The site on YukD, a protein of the Clostridium WXG100 secretion system, poses a problem of mixed chemistry. Tyrosines and isoleucines lie among acidic and small polar residues, so a binder has to cover greasy surface without stranding polar groups away from water. Here the binder is an antibody Fv.

Target sequence: MNIRVTLDISTYKKGIIDIEVNVDQIIDECLRIVDENLNLNLKLKEINYCKSKRENRIISNYGSFKENNIYTGDILEFI

Starting design: VH: QITLKESGPTLVKPTQTLTLTCTFSGFSLSSSSVRVSWIRQPPGKALEWLASIYYSYYRYYNPSLKSRLTVTKDTSKNQVVLTMTNMDPVDTATYYCARGTAHYFDYWGQGTLVTVSS VL: DIQMTQSPSSLSTSVGDRVTITCRASQDIFNFLAWYQQKPGKAPKLLIYDASKLQSGVASRFSGSGSGTDFTFTISSLQPEDVATYFCQQGLVLPLTFGQGTKLEIK

Predicted complex (target, then binder):
Amino acid sequence: MNIRVTLDISTYKKGIIDIEVNVDQIIDECLRIVDENLNLNLKLKEINYCKSKRENRIISNYGSFKENNIYTGDILEFI
Amino acid sequence: QITLKESGPTLVKPTQTLTLTCTFSGFSLSSSSVRVSWIRQPPGKALEWLASIYYSYYRYYNPSLKSRLTVTKDTSKNQVVLTMTNMDPVDTATYYCARGTAHYFDYWGQGTLVTVSS
Amino acid sequence: DIQMTQSPSSLSTSVGDRVTITCRASQDIFNFLAWYQQKPGKAPKLLIYDASKLQSGVASRFSGSGSGTDFTFTISSLQPEDVATYFCQQGLVLPLTFGQGTKLEIK
């Protein structure tokens, strides 16, 4: 099942990116793919978690979108 | 009911490769997107996470054990297999397989003691 | 790697007593903490996840609290069957890491 989510990387001054992902994908892997495709030069080893804006809670990037109950329209703020 | 059972040799010699198999009953690896992990516990010491597999292609390894570990999944046999190369006496431990999420382990096998000695 | 430090390393107390075990993470792990019970010769059993949530089928005398770096595990009234070693585990960052354990005995 695919969902559409927003990756908010503005803390690292790299903008806000809307993506379509499969719910079984790992958030860290998804961020790595985005980093590579857009040449963002993120320090990925230092970005281990994000925040769900809808639920105001911390999410480990080593979980999948499904494991973290992320739905279409959700915004993930990387911090 | 969900059960996990570790199988493999209980005694290996230094430098040999250890292969352990975790067999699942009560759920199907092909119909479930669960994480399966290997954790070990040296006698009287803390648990140490070794590896995890999610689907057949997301594989994660403890960096301290680097290239010694390989984890694979065989959904047709409902099994997950751990391979650990170049065994040493310090690797003597009880080896567990476990099911869980990215964050914790809710079902554990009984464990199998693997002794590494001459 | 995130180090998990438990205190005390061992504890001996009486049936009916309140038991408190602490766990400290070397960096902020928010609420990504689990507690396990391990009896001699047995696999660990999950008791508490997400710092404070009781696993299904676990007795209500067990509880967890804390967030950030400091966490507490509590048994409200110790029972004879609670003799075991208790471990904390952080689930935020790989590698997943465990505390060294607290051995609980009855006087």

H: and L: mark the binder's heavy and light chains, target residues carry no prefix, and numbering is sequential along each chain. All structures and outcomes are computed, with nothing measured in a lab. Each candidate is made from and compared with the reference, the best design so far, initially the starting design.

Think of L:F30Y with L:F32L, both in CDR-L1, as a predicted downgrade to binding. The tyrosine keeps the old contacts with Y49 and I58, but the leucine only grazes the I58–S60 strand that phenylalanine covered. Either the added hydroxyl or the lost ring could be responsible.

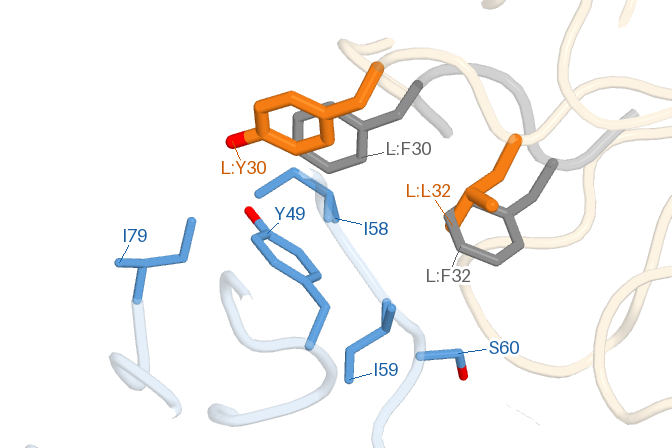
L:F30Y and L:F32L near Y49, I58, I59 and S60, with old side chains gray, new ones orange and target residues blue. Dashes in these pictures mark polar contacts in a single prediction; the description keeps to bonds found in a majority of the models.

The model suggests that L:L92Q with L:L94F, in CDR-L3, leaves affinity far lower than before. In the reference, L:L92 lies against Y49 and S60, and L:L94 against Y62. The candidate has no reliable pose, so added polarity and added bulk both remain possible causes.

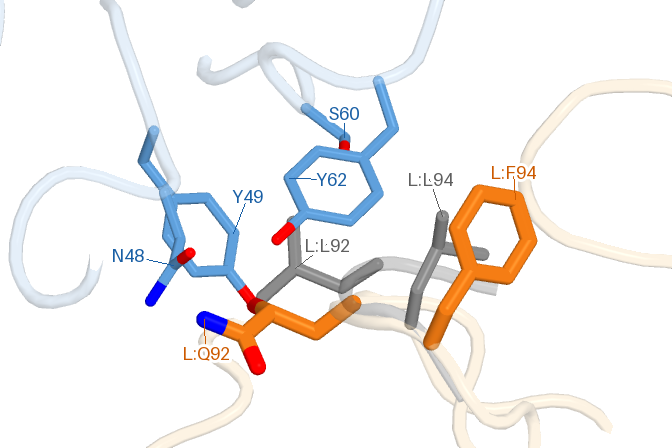
L:L92Q and L:L94F beside N48, Y49, S60 and Y62.

The H:Y54H and H:Y58K candidate, edited in CDR-H2, is expected to bind about as tightly as the reference. Both new residues still touch I26. Histidine loses the hydrogen bond to S64, while lysine trades packing against Q25 and E29 for a salt bridge to E29. With H:S32 also reaching K66, gains and losses plausibly cancel.

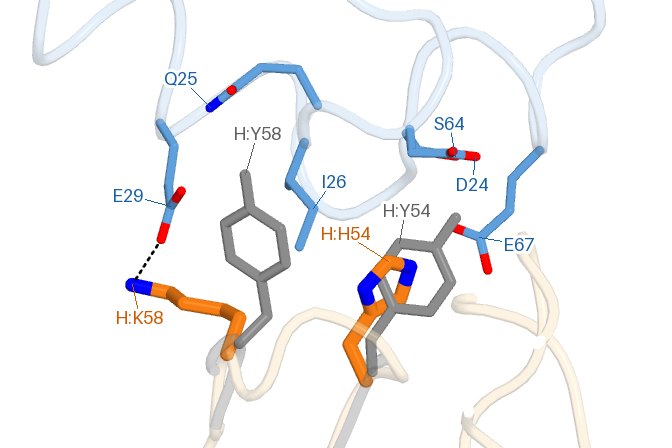
H:Y54H and H:Y58K near Q25, I26, E29 and S64.

Put simply, L:L92H is predicted to make this binder stick far less tightly. No dependable pose emerges, and here a single edit is responsible. The surface formed by Y49 and S60 seems to suit leucine better than a polar ring.

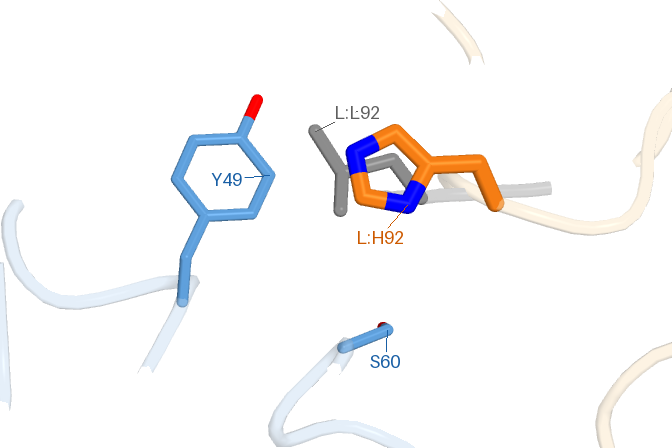
L:L92H beside Y49 and S60.

Think of H:Y58V with L:F32V as neutral for predicted binding. The short valines give up nearly all the packing of the two rings, while H:Y60 gains a hydrogen bond to D28 and contact with Y62, perhaps compensating. Neither ring appears indispensable here, and the reference stays unchanged.

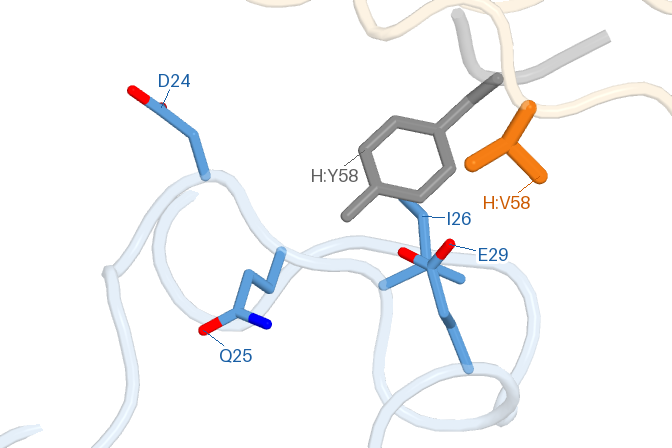
H:Y58V near Q25, I26 and E29.

The model suggests that H:Y55S, in CDR-H2, leaves affinity higher than before. Tyrosine touched and hydrogen-bonded to D24, whereas serine makes no lasting contact. Instead, H:S33 and H:Y54 hydrogen-bond to D24, so the smaller residue may let its neighbours reach that acid. This candidate becomes the reference.

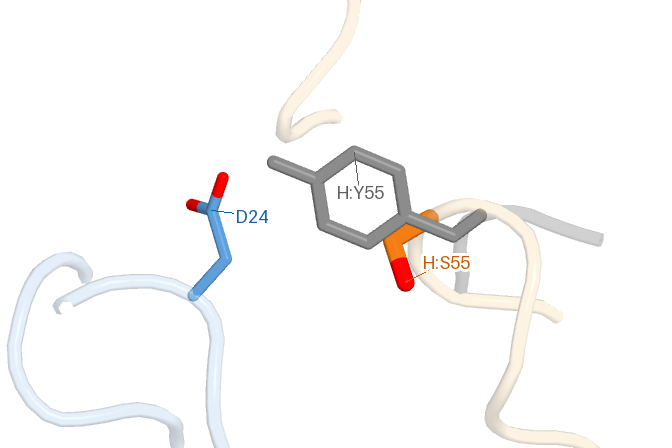
H:Y55S beside D24.

The candidate with H:Y60L in CDR-H2 and H:A102P in CDR-H3 may well bind more tightly than the reference, by prediction. The old residues only skimmed the target. Both new ones rest against Y62, and proline also meets G63. Nonpolar cover for Y62 plausibly outweighs the contacts that H:Y58 loses with Q25 and L:F32 loses with I59 and S60. Both edits carry forward.

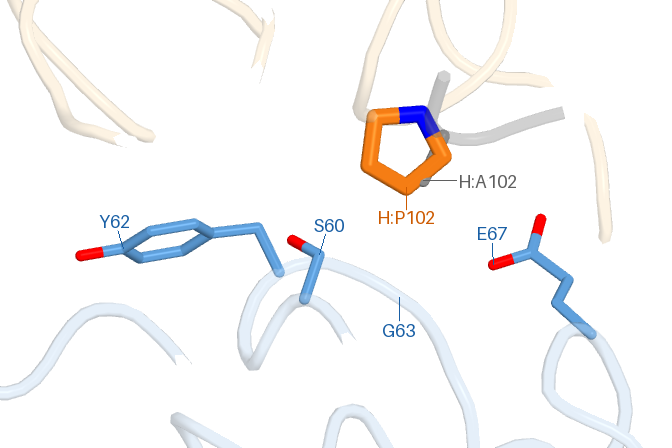
H:A102P near S60, Y62, G63 and E67.

Put simply, H:Y54I with H:H103A makes the modelled binder stick more tightly. Isoleucine keeps the tyrosine's contact with I26, a natural pairing of aliphatic side chains. In CDR-H3, alanine drops the histidine's faint touch on S60. These small changes do not explain the gain, but both edits join the reference.

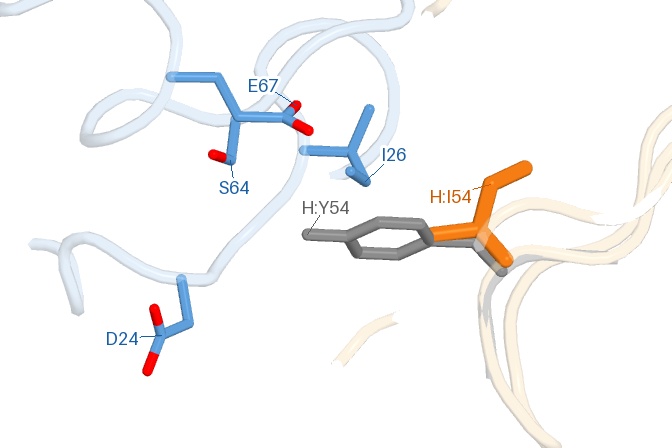
H:Y54I near D24, I26, S64 and E67.

Think of H:I54Y with H:S55Y, which restores two starting residues, as neutral for computed binding. H:Y54 keeps I26 and adds a hydrogen bond to E67, while H:Y55 bonds to the D24 backbone where serine had no partner. The earlier benefit of serine may therefore depend on its surroundings. The reference stands.

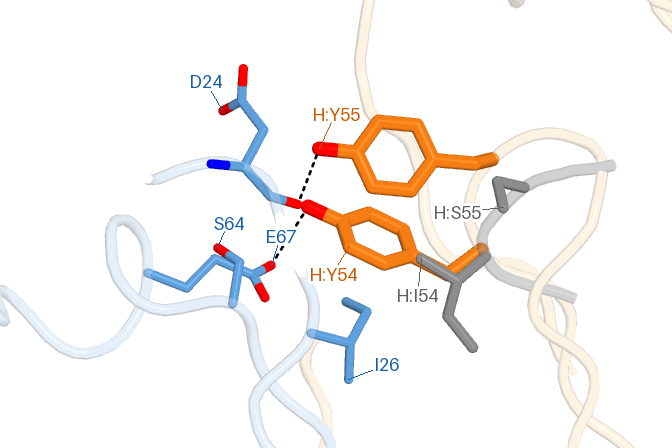
H:I54Y and H:S55Y near D24, I26 and E67.

The model suggests that H:R35Q, in CDR-H1, leaves affinity far lower than before. Arginine forms a salt bridge with E67 and a hydrogen bond to the Y62 backbone. The candidate cannot be placed with confidence, probably because the shorter, neutral glutamine cannot do both jobs.

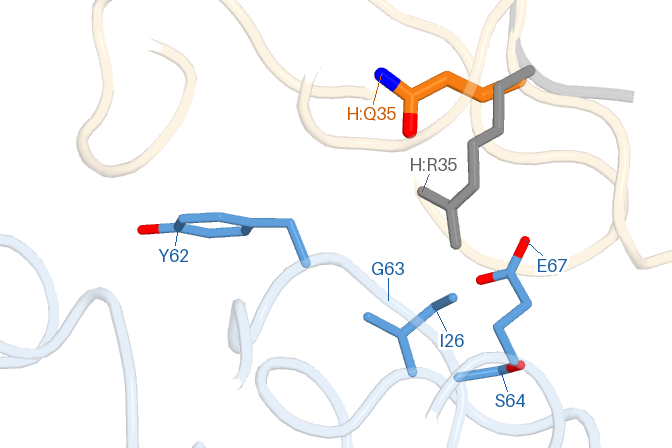
H:R35Q laid onto the reference pose, near Y62 and E67.

The H:R35F and L:F32K candidate is expected to bind much less tightly than the reference. Phenylalanine offers E67 no charge, and lysine puts a charge where a ring met the nonpolar I58. Both look unsuitable, though no trustworthy pose is available and their effects cannot be separated.

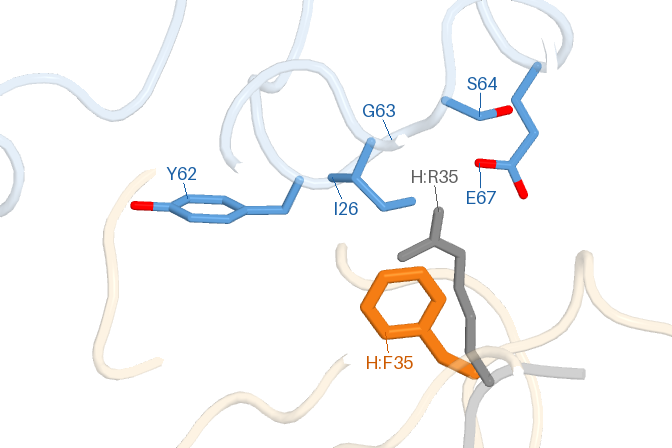
H:R35F laid onto the reference pose, near Y62, G63 and E67.

Put simply, H:R35K with L:L94M is predicted to loosen binding greatly. The pose is again uncertain. Lysine keeps the positive charge but lacks arginine's reach and broad set of hydrogen-bond donors. Charge alone may be insufficient, although methionine could also disturb the contacts of L:L94 with Y62 and N48.

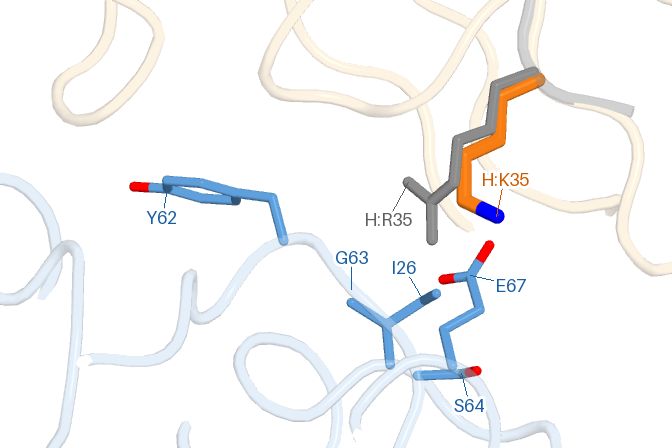
H:R35K overlaid on the reference pose beside Y62 and E67.

Think of H:R35V with L:F32Y as a large downgrade to predicted binding. Valine's side chain can neither pair with E67 nor bond to the Y62 backbone, and no clear pose results. Adding a hydroxyl near I58 seems the milder change, but it is not tested separately.

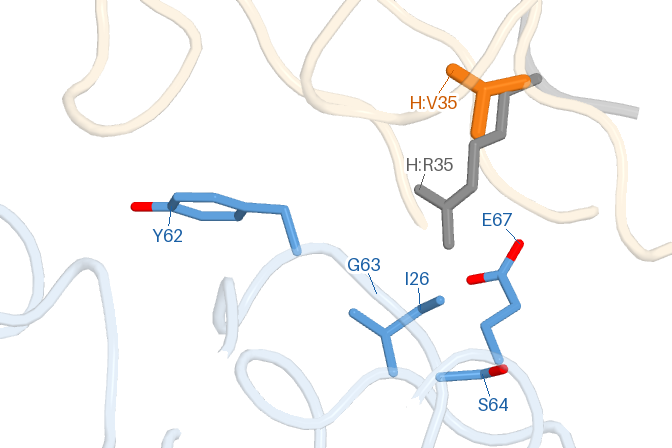
H:R35V overlaid on the reference pose near Y62, S64 and E67.

The model suggests that H:R35H leaves affinity far below that of the reference. Histidine is short and mostly uncharged at neutral pH, and the complex has no settled arrangement. Like the glutamine candidate, this one points to a need for arginine's link between E67 and the Y62 backbone.

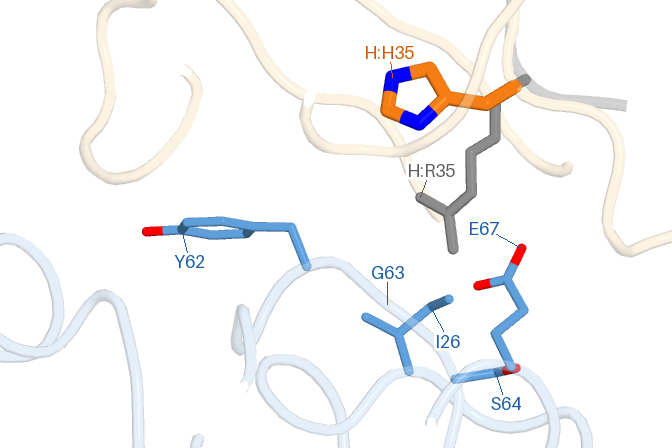
H:R35H placed on the reference pose beside Y62 and E67.

The H:L60A and L:S52T candidate is predicted to bind less tightly than the reference. Alanine loses leucine's contact with Y62, while L:52, in CDR-L2, makes no stable contact with either residue in place. Uncovering Y62 is the likelier cause, although contacts with D28 and N48 also disappear elsewhere.

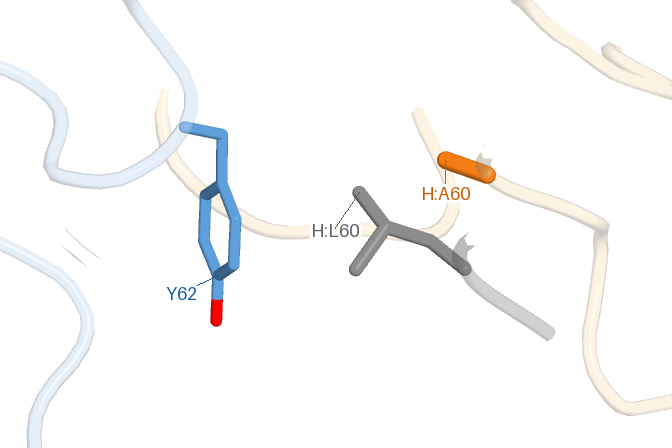
H:L60A beside Y62.

Put simply, L:F32W with L:L92I makes the modelled binder stick far less tightly. Tryptophan shifts the ring's contact from I58 to I59 and S60, isoleucine keeps Y49 and adds S60, and H:Y58 stops packing against D28. The contacts do not account for so large a drop, a reminder that touching more residues need not mean fitting better.

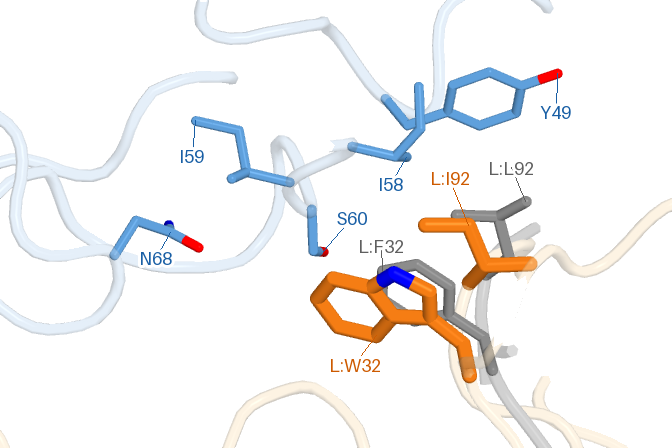
L:F32W and L:L92I near Y49, I58, I59 and S60.

Think of L:F30N with L:L92S as a steep downgrade to expected binding. Both old residues lean on Y49, and L:F30 also covers I58. Small polar replacements presumably strip away this hydrophobic cover, though the pose is too uncertain to show it.

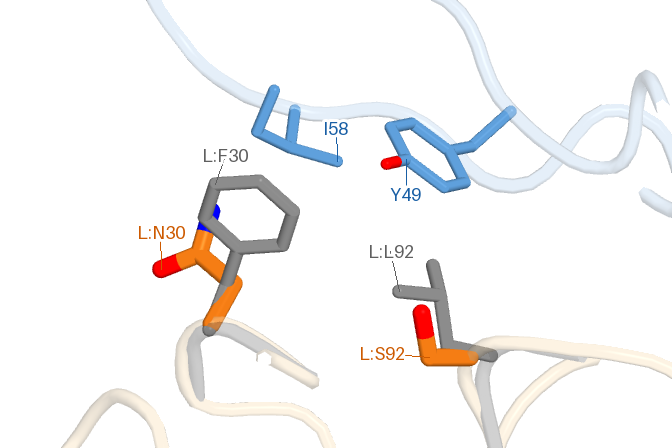
L:F30N and L:L92S laid onto the reference pose, near Y49 and I58.

The model suggests that H:P102V with L:F32L leaves affinity much lower than before. Valine keeps proline's contact with Y62 and adds S60 and G63, while leucine only brushes I58 and S60. Contacts with D28 and N48 are lost elsewhere. Proline's rigidity may help shape CDR-H3, but neither edit is isolated.

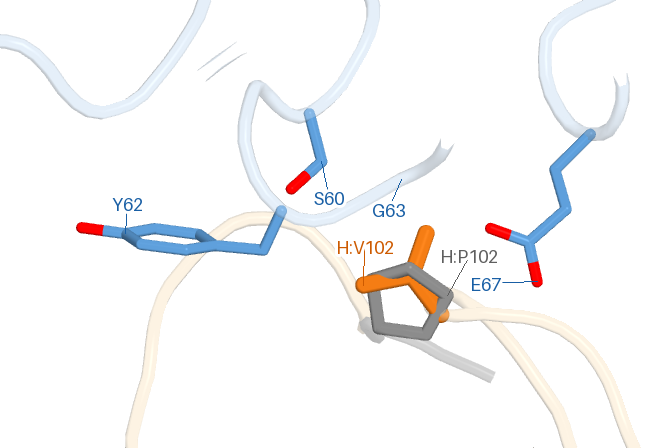
H:P102V near S60, Y62, G63 and E67.

The best design overall carries H:Y54I, H:Y55S, H:Y60L, H:A102P and H:H103A with an unchanged light chain, and its predicted binding is far better than that of the starting design.

Final design: VH: QITLKESGPTLVKPTQTLTLTCTFSGFSLSSSSVRVSWIRQPPGKALEWLASIISSYYRLYNPSLKSRLTVTKDTSKNQVVLTMTNMDPVDTATYYCARGTPAYFDYWGQGTLVTVSS VL: DIQMTQSPSSLSTSVGDRVTITCRASQDIFNFLAWYQQKPGKAPKLLIYDASKLQSGVASRFSGSGSGTDFTFTISSLQPEDVATYFCQQGLVLPLTFGQGTKLEIK

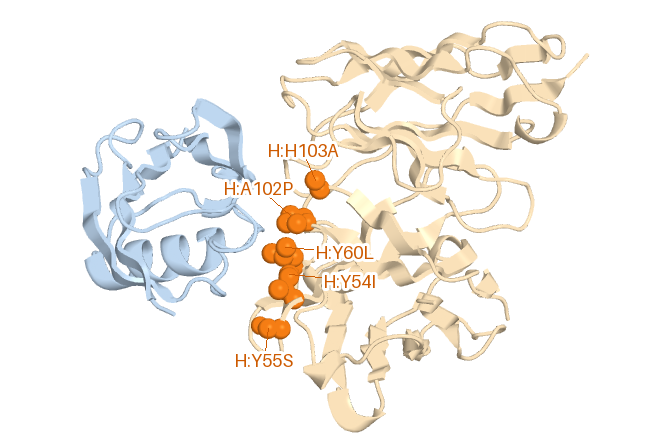
The whole final complex, with the target pale blue, the binder pale orange and side chains that differ from the start as orange spheres.

Against this target, the predictions favor one charged anchor alongside well-fitted nonpolar contacts. The clearest preferences, each supported by single edits, are arginine at H:35, linking E67 to the Y62 backbone, and leucine at L:92, against Y49. Paired edits support surrounding Y62 with leucine at H:60, proline at H:102 and leucine at L:94, and keeping phenylalanine at L:30 over Y49 and I58.

There is more freedom at H:54, H:55 and H:58, facing D24 through E29, where several kinds of side chain are tolerated. Phenylalanine is the safest choice at L:32, although valine is tolerated in one pairing. The predictions argue against replacing H:R35, putting polar residues against Y49, or trimming the nonpolar cover around Y62.